# A minibinder at the surface of the ribonuclease P protein

Our target was the protein component of bacterial ribonuclease P, the enzyme that trims precursor transfer RNAs. The site spanned several strands and their flanking helices and loops, with hydrophobic side chains lying among many arginines and lysines.

Target sequence: MRKRADFLACNKGRRQPMPGFVLLVRDRKDGDPAMRLGITVTKKIGGAVVRNRMKRRFRALARTILPQSGVTGADHVLIGRSDGIERDFSALTRELEKALVRVKAPPSEQELRQNQRRDQPKRPGKRR

The starting minibinder, 80 residues long: MKELKRGEDYEVLERREDDSVIDIVVVVKKSALKKFVRLVERIARREGLLAFFEVYELSSKYYYVIITAWPAKDFEYVDE

In silico complex, binder last:
């Protein structure tokens, strides 16, 4: 039986990095079923032409995928990555579909291990 | 005390930045999580950043929190 504390814990959002982008998804918990999309392409990605092209491709990608595969009532953000600049559009499509499946599922043991493996936590209050 | 203290209420384990985002990994007392989130949001607003939080249980007393931050000026909403 799932404890009530698990549902009351602060679940701020889910992140799924992919080669061409990072997907962020946050349930708004406001009763509105609308799905929202935001896009970020930072100046570190490239010049204005490169960034505007990536934004256009991400808008097209999301317009195609979110109506069928998005998270109802959630905000979705695509953050561009350098490897996404010339990445094949069909690859981006498959990756967004996969990322959305993953964020809808409970965190896997592998996902939790990958997040912890990158950054080994230290005990709070113990610093040199 | 009104304000959170690094070293008492939370500990920063890692801070890195790549071509897209700033990532910060933190351990936070469960009792301090709401105040911690508000503090980070206040700092992010001051610095022109948007902040996103992943929160995982670490123990009975602590959360493991990953903060992803990026420039607000590079963010745009798109049609739903």

Every structure here was predicted, and every effect on binding was a computed judgment of the modelled interface, with nothing measured. Each mutant was built on the best design so far, the baseline, and compared with it.

## The binder's fifth strand and its helix

We began with E76W, which ranked far worse than the starting design. Binder Glu76, on the fifth strand, had paired its backbone with target Ile39 and formed a salt bridge with target Arg59. With tryptophan there, the binder could not be placed reliably. A bulky, uncharged ring probably suited this basic patch poorly.

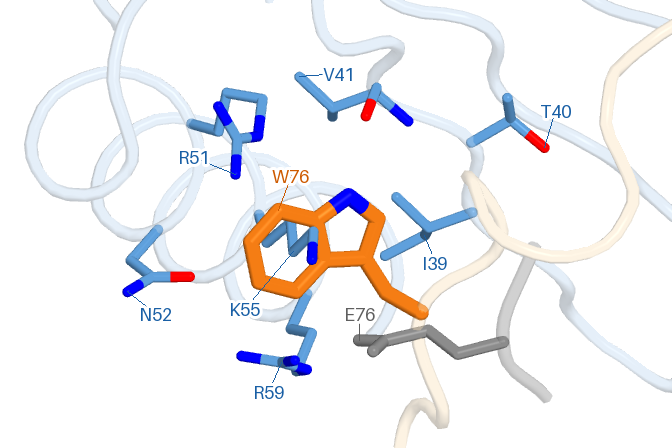
E76W laid onto the earlier pose near target Ile39, Lys55 and Arg59, with the old side chain gray, the new one orange and target residues blue. Each close-up shows one of several predicted models, with close polar atoms joined by dashes; a bond that most other predictions lack is treated as absent in the text.

With V37E, the modelled interface improved, and this mutant became the baseline. Val37, on the binder's helix, had no lasting contact, whereas glutamate formed a salt bridge with target Lys12, a plausible source of the gain. The pose also shifted: binder Leu50 met target Phe7, binder Phe52 reached Lys12, and binder Asp18 paired with target Arg81, while binder Glu54 lost its bridge to target Arg15.

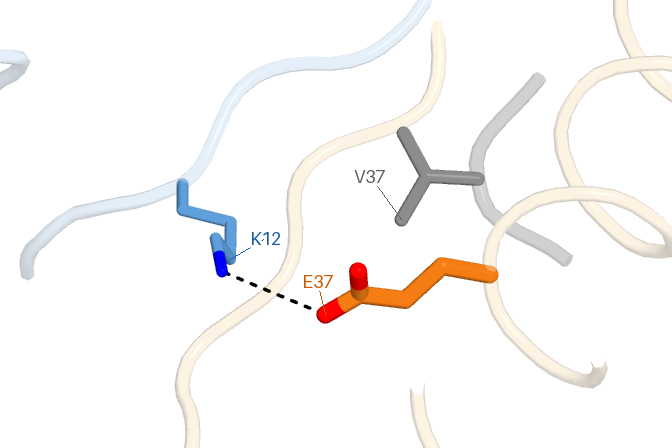
V37E beside target Lys12.

## The third strand and the loops

L50V+D74N scored far below the baseline. In the binder, third-strand Leu50 had rested against target Phe7 and Ala9, and loop residue Asp74 against target Thr42. The mutant had no dependable pose, so the cost of a shorter hydrophobic side chain could not be separated from that of a lost charge.

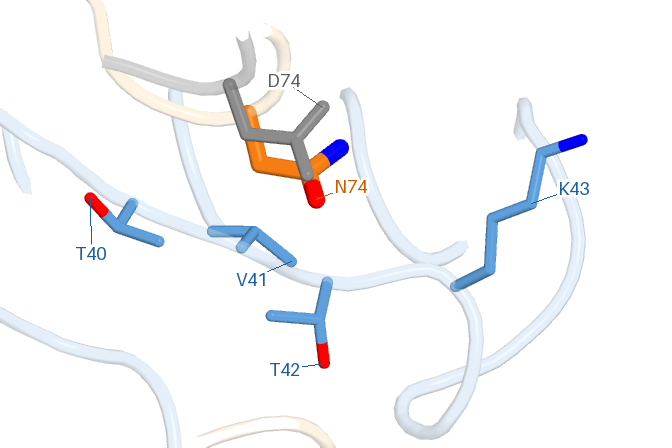
D74N with target Thr40, Val41, Thr42 and Lys43.

Next came D19Y+S20L+F52D, which the calculation strongly disfavored. Binder loop residues Asp19 and Ser20 had hydrogen-bonded to target Ser82 and Gly80, respectively. Binder Phe52 had lain across target Asn11 through Arg14, Leu24 and Val25. No trustworthy arrangement emerged. Placing a carboxylate against that partly hydrophobic surface was a likely problem, though the bulkier loop may have contributed.

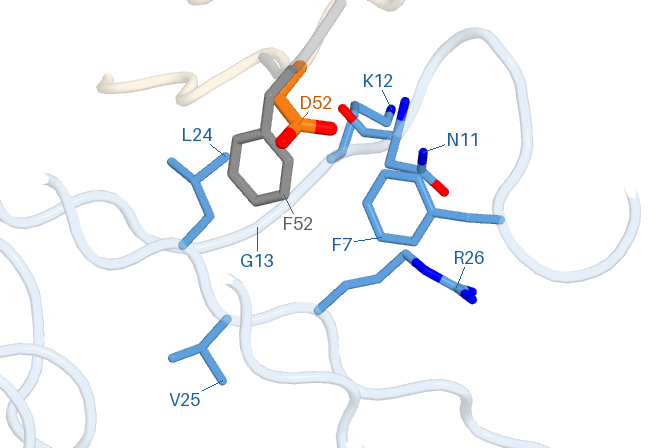
F52D laid onto the earlier pose near target Gly13, Leu24 and Val25.

E17F+E37K+V78E ranked far worse. On the binder's first strand, Phe17 gave up the glutamate's salt bridge to target Lys44. Binder Lys37 lost the bridge to target Lys12 and only grazed Asn11. Near the binder's end, Glu78 kept valine's backbone pairing and packing and added a bridge to target Arg59. That evidently did not compensate, and the third strand also lost contacts with target Phe7, Asn11 and Lys12.

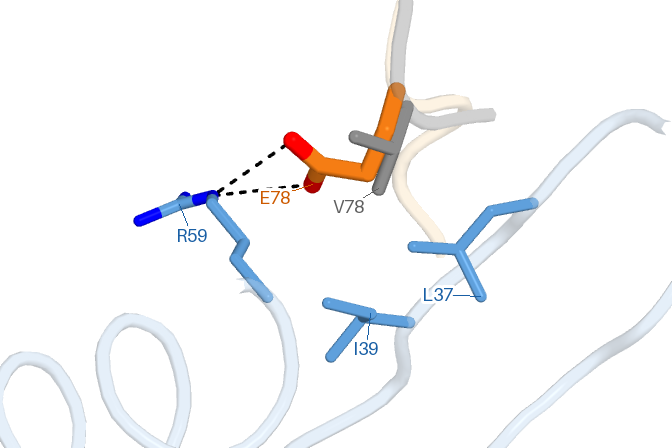
V78E among target Leu37, Ile39 and Arg59.

Under A51S+D74T, the modelled interface deteriorated sharply. Binder Ala51 had made backbone hydrogen bonds with target Ala9 and Asn11, and binder Asp74 had touched target Thr42. The mutant's placement was uncertain. Serine could in principle make the same backbone bonds, so the contacts offered no clear explanation.

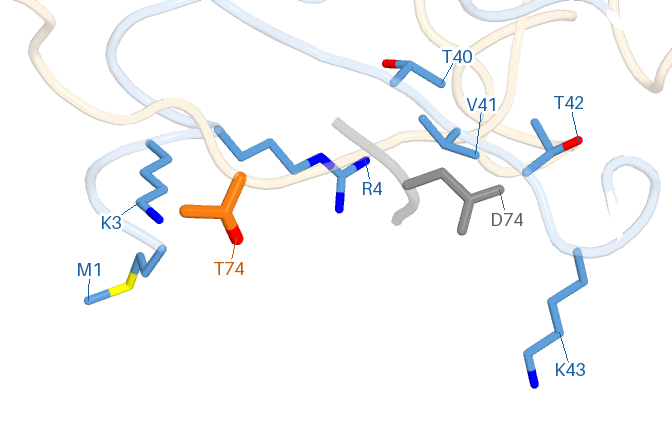
D74T laid onto the earlier pose near target Arg4, Thr42 and Lys43.

## Across the binder's sheet

E54Y+Y77Q scored far below the baseline. Binder Glu54 had formed a salt bridge with target Arg14 and a hydrogen bond to the target's Arg15 backbone; tyrosine merely lay against target Gly13 and Arg14. Binder Tyr77 had covered target Asp6, Phe7 and Arg36 and bonded to Asp75, whereas glutamine sat by target Ala34 and Arg63. The pose moved, and binder Asp19 lost its bonds to target Ser82. Either substitution could have been responsible.

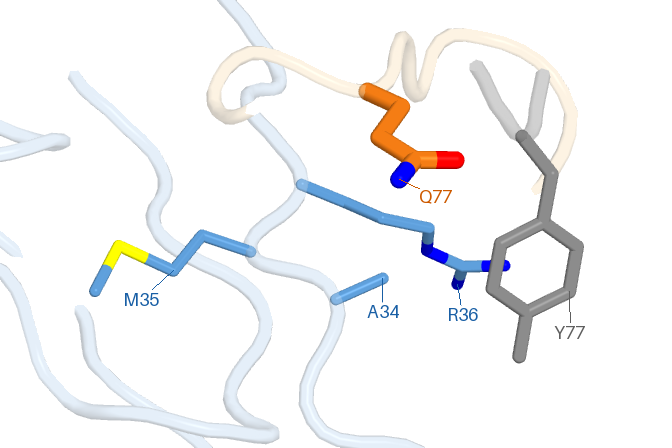
Y77Q near target Ala34, Met35 and Arg36, with the old binder laid onto the new pose.

S20G+Y64R ranked far better, and both mutations entered the baseline. Binder Gly20 gave up serine's hydrogen bond to target Gly80 and only brushed Thr42 and Lys44. On the binder's fourth strand, Tyr64 had touched target Leu112 and bonded to Gln116; arginine simply leaned on Gln116. Binder Asp19 gained packing against target Ile45, while its neighbours Asp18 and Val21 lost contacts. Glycine may have let the loop settle differently, but the contacts did not explain so large a gain.

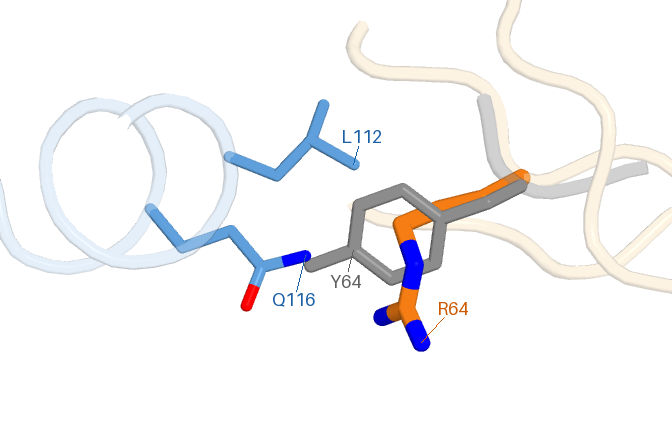
Y64R beside target Leu112 and Gln116.

The calculation strongly disfavored F52Q+W70H+F75Y. Binder Gln52 bonded to the backbone of target Arg14 but lost the ring's packing against Leu24 and Val25. Fourth-strand Trp70 had spanned target Phe7, Leu24, Thr40 and Ile79, hydrogen-bonding to Thr40; the smaller histidine lost Phe7 and Thr40. Binder Tyr75 also left Phe7 as the pose shifted. Together, these more polar side chains probably covered the target's hydrophobic face less well.

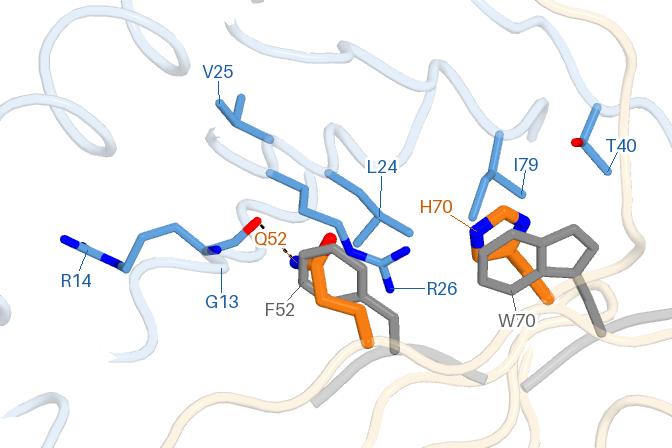
F52Q and W70H with target Arg14, Leu24, Val25, Thr40 and Ile79.

## Acidic side chains on the fifth strand and helix

E76D ranked about level with the baseline and was not carried forward. Binder Asp76 kept the backbone pairing with target Ile39 and formed its salt bridge with target Lys55 instead of Arg59. With both basic residues nearby, either length of acid apparently found a partner.

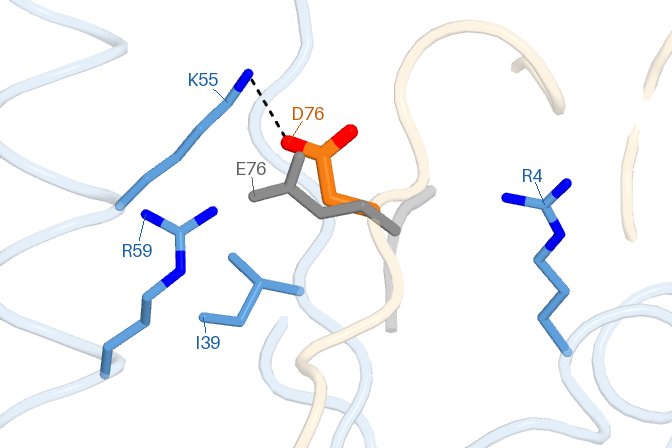
E76D with target Ile39, Lys55 and Arg59.

E41G left the ranking essentially unchanged, so the baseline stood. Glu41, on the binder's helix, had touched target Cys10, and glycine made no stable contact. Meanwhile, binder Asp74 gained backbone pairing with target Val41, and binder Glu76 a bridge to target Lys55. The lost contact seemed dispensable, or was offset by these gains.

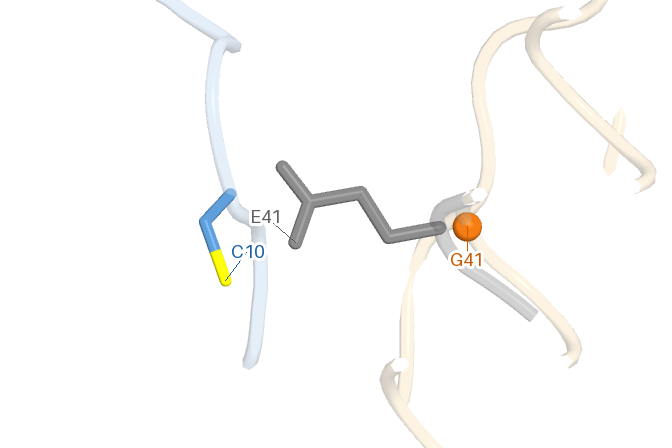
E41G beside target Cys10.

## The aromatic face and its borders

R45W+F52Q+W70N ranked far worse. Binder Arg45 had reached from the helix to target Ala9, while binder Phe52 and Trp70 had shared the surface around target Leu24. The prediction could not settle on a pose. Replacing both rings with small amides plausibly removed too much packing, although the new helix tryptophan could not be cleared of blame.

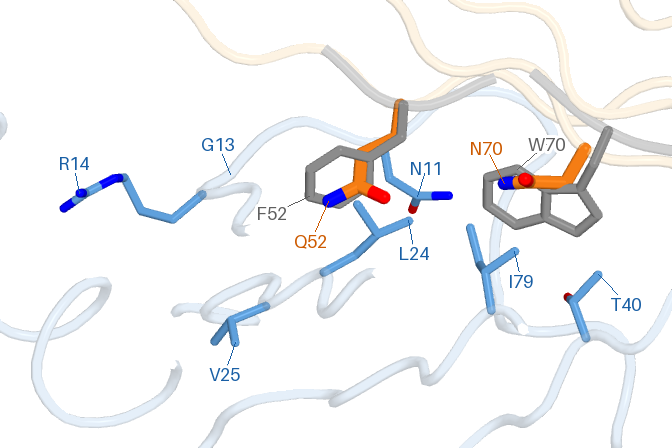
F52Q and W70N laid onto the earlier pose near target Leu24, Val25, Thr40 and Ile79.

With F52Y+Y77V, the modelled interface deteriorated. Binder Tyr52 hydrogen-bonded to the backbone of target Val25, but its packing narrowed to Gly13 and Leu24. Binder Val77 still touched target Phe7, yet lost tyrosine's hydrogen bonds to target Phe7, Arg36 and Asp75. Both positions covered less of the target, so either may have mattered.

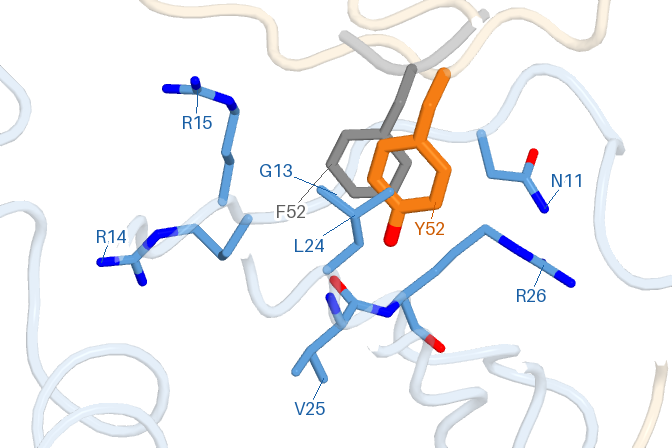
F52Y among target Gly13, Arg14, Leu24 and Val25.

L50R+F75L scored below the baseline. Binder Leu50 and Phe75 had both pressed against target Phe7. Arg50 found no steady partner, and Leu75 kept only target Gly38 and Val77. Binder Phe53 also lost its backbone bond to target Asn11. Uncovering Phe7 may have loosened this edge of the interface.

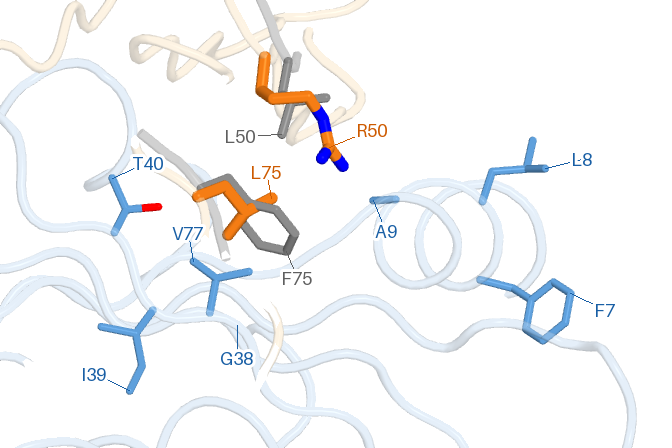
F75L and L50R with target Phe7, Ala9, Gly38 and Val77.

R15Q+E41L+E76L was disfavored by the calculation. Binder position 15, on the first strand, had no lasting contact before or after, and binder Leu41 left target Cys10 to skim Leu8. Binder Leu76 kept its backbone bond to target Ile39 but could form no salt bridge. Since position 41 had tolerated glycine, the missing acid at 76 was the likelier cause, though it was not isolated here.

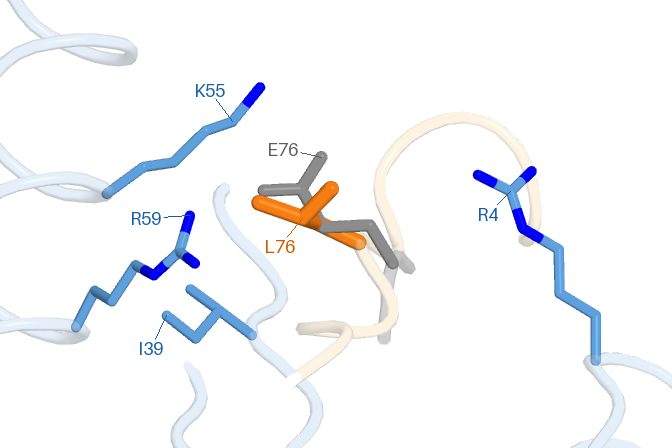
E76L near target Ile39, Lys55 and Arg59.

## Around target Thr42

D74N+F75W ranked far worse. Binder Asn74 added contacts with target Thr40 and Val41, and binder Trp75 kept phenylalanine's partners while reaching target Met1. However, the pose shifted, separating binder Glu41 from target Cys10 and binder Phe52 from target Asn11 and Lys12. The local gains apparently came at the expense of the fit elsewhere.

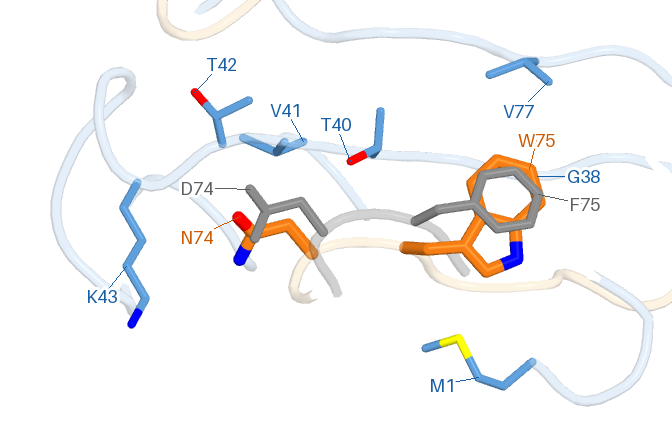
F75W and D74N with target Met1, Gly38, Thr40, Thr42 and Val77.

D19L scored about the same as the baseline and was not kept. Binder Leu19 retained the backbone hydrogen bond to target Thr42 and lay against Lys44 and Ser82, without aspartate's hydrogen bonds to Ser82. This suggested that packing could stand in for those polar contacts while the backbone bond held.

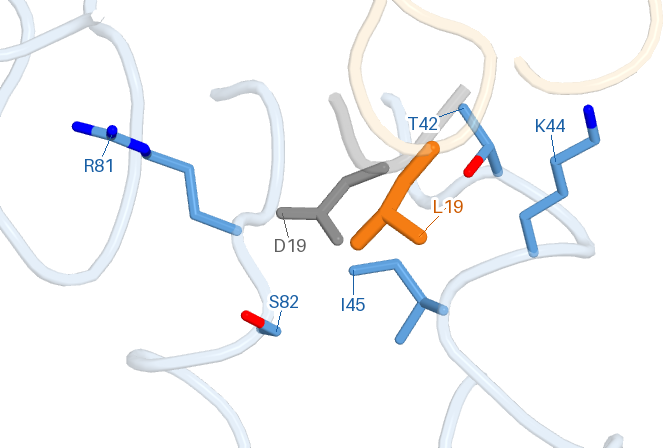
D19L among target Thr42, Lys44, Ile45 and Ser82.

## Along the third strand

With F53L+Y56L+E57P, the modelled interface improved, and all three mutations were retained. Binder Leu53 preserved the backbone bonds to target Asn11 and Gly13 and the packing against Cys10, but no longer touched Lys12. Binder Leu56 stayed on target Pro107, while binder Pro57, replacing a glutamate with no steady contact, took over target Leu112 from the former Tyr56. Binder Val40 also reached Cys10. Smaller hydrophobic side chains may have allowed a closer fit, but no single mutation could be credited.

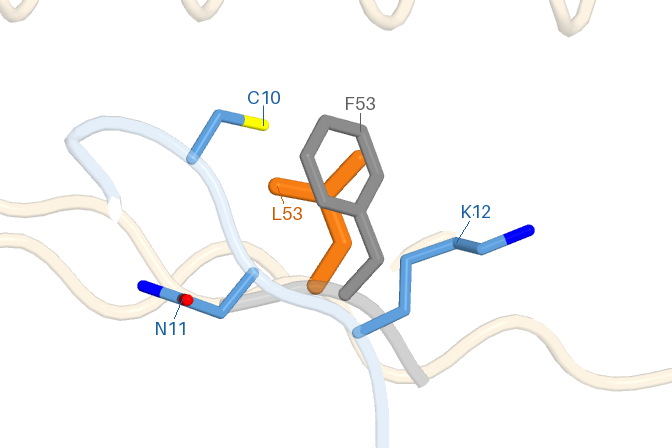
F53L beside target Cys10, Asn11 and Lys12.

## The whole interface

The best design carried S20G+V37E+F53L+Y56L+E57P+Y64R. It ranked far better than the start, and its interface was predicted with confidence.

Final sequence: MKELKRGEDYEVLERREDDGVIDIVVVVKKSALKKFERLVERIARREGLLAFLEVLPLSSKYYRVIITAWPAKDFEYVDE

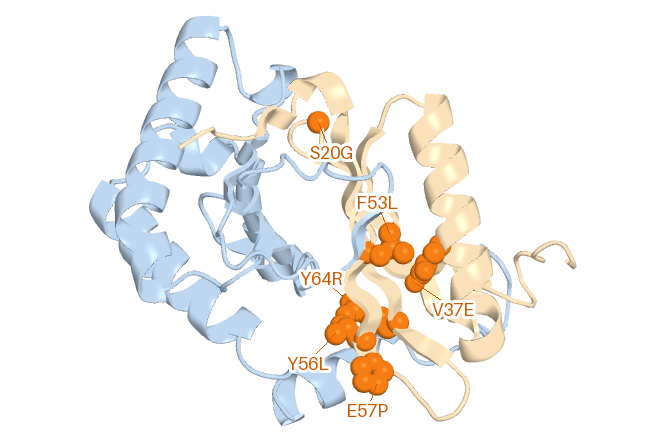
The final complex, with the target pale blue, the binder pale orange and side chains that differ from the start as orange spheres.

So what did this target want? The predictions favored backbone pairing along two edges: binder positions 51 and 53 against target Ala9, Asn11 and Gly13, and binder positions 76 and 78 against target Ile39 and Leu37. Between them, they favored a hydrophobic face of binder Leu50, Phe52, Trp70, Phe75 and Tyr77 over target Phe7, Leu24, Val77 and Ile79, with the tryptophan and tyrosine also supplying hydrogen bonds. The evidence for that face came from combined mutations.

Around it, the calculation favored acids facing the target's basic residues: glutamate at binder position 37 for Lys12, glutamate or aspartate at 76 near Lys55 and Arg59, and probably glutamate at 54 for Arg14. Binder Gly20 with Arg64, and Leu53 with Leu56 and Pro57, were favored as groups, while positions 19 and 41 tolerated leucine and glycine, respectively.

The predictions argued against tryptophan at binder position 76, and against combinations that made the aromatic face smaller or more polar or stripped away its surrounding acids. Every mutant that replaced binder Asp74 also ranked far worse, though none changed it alone. An added local contact was no guarantee of better predicted binding when contacts along the third strand were lost with it.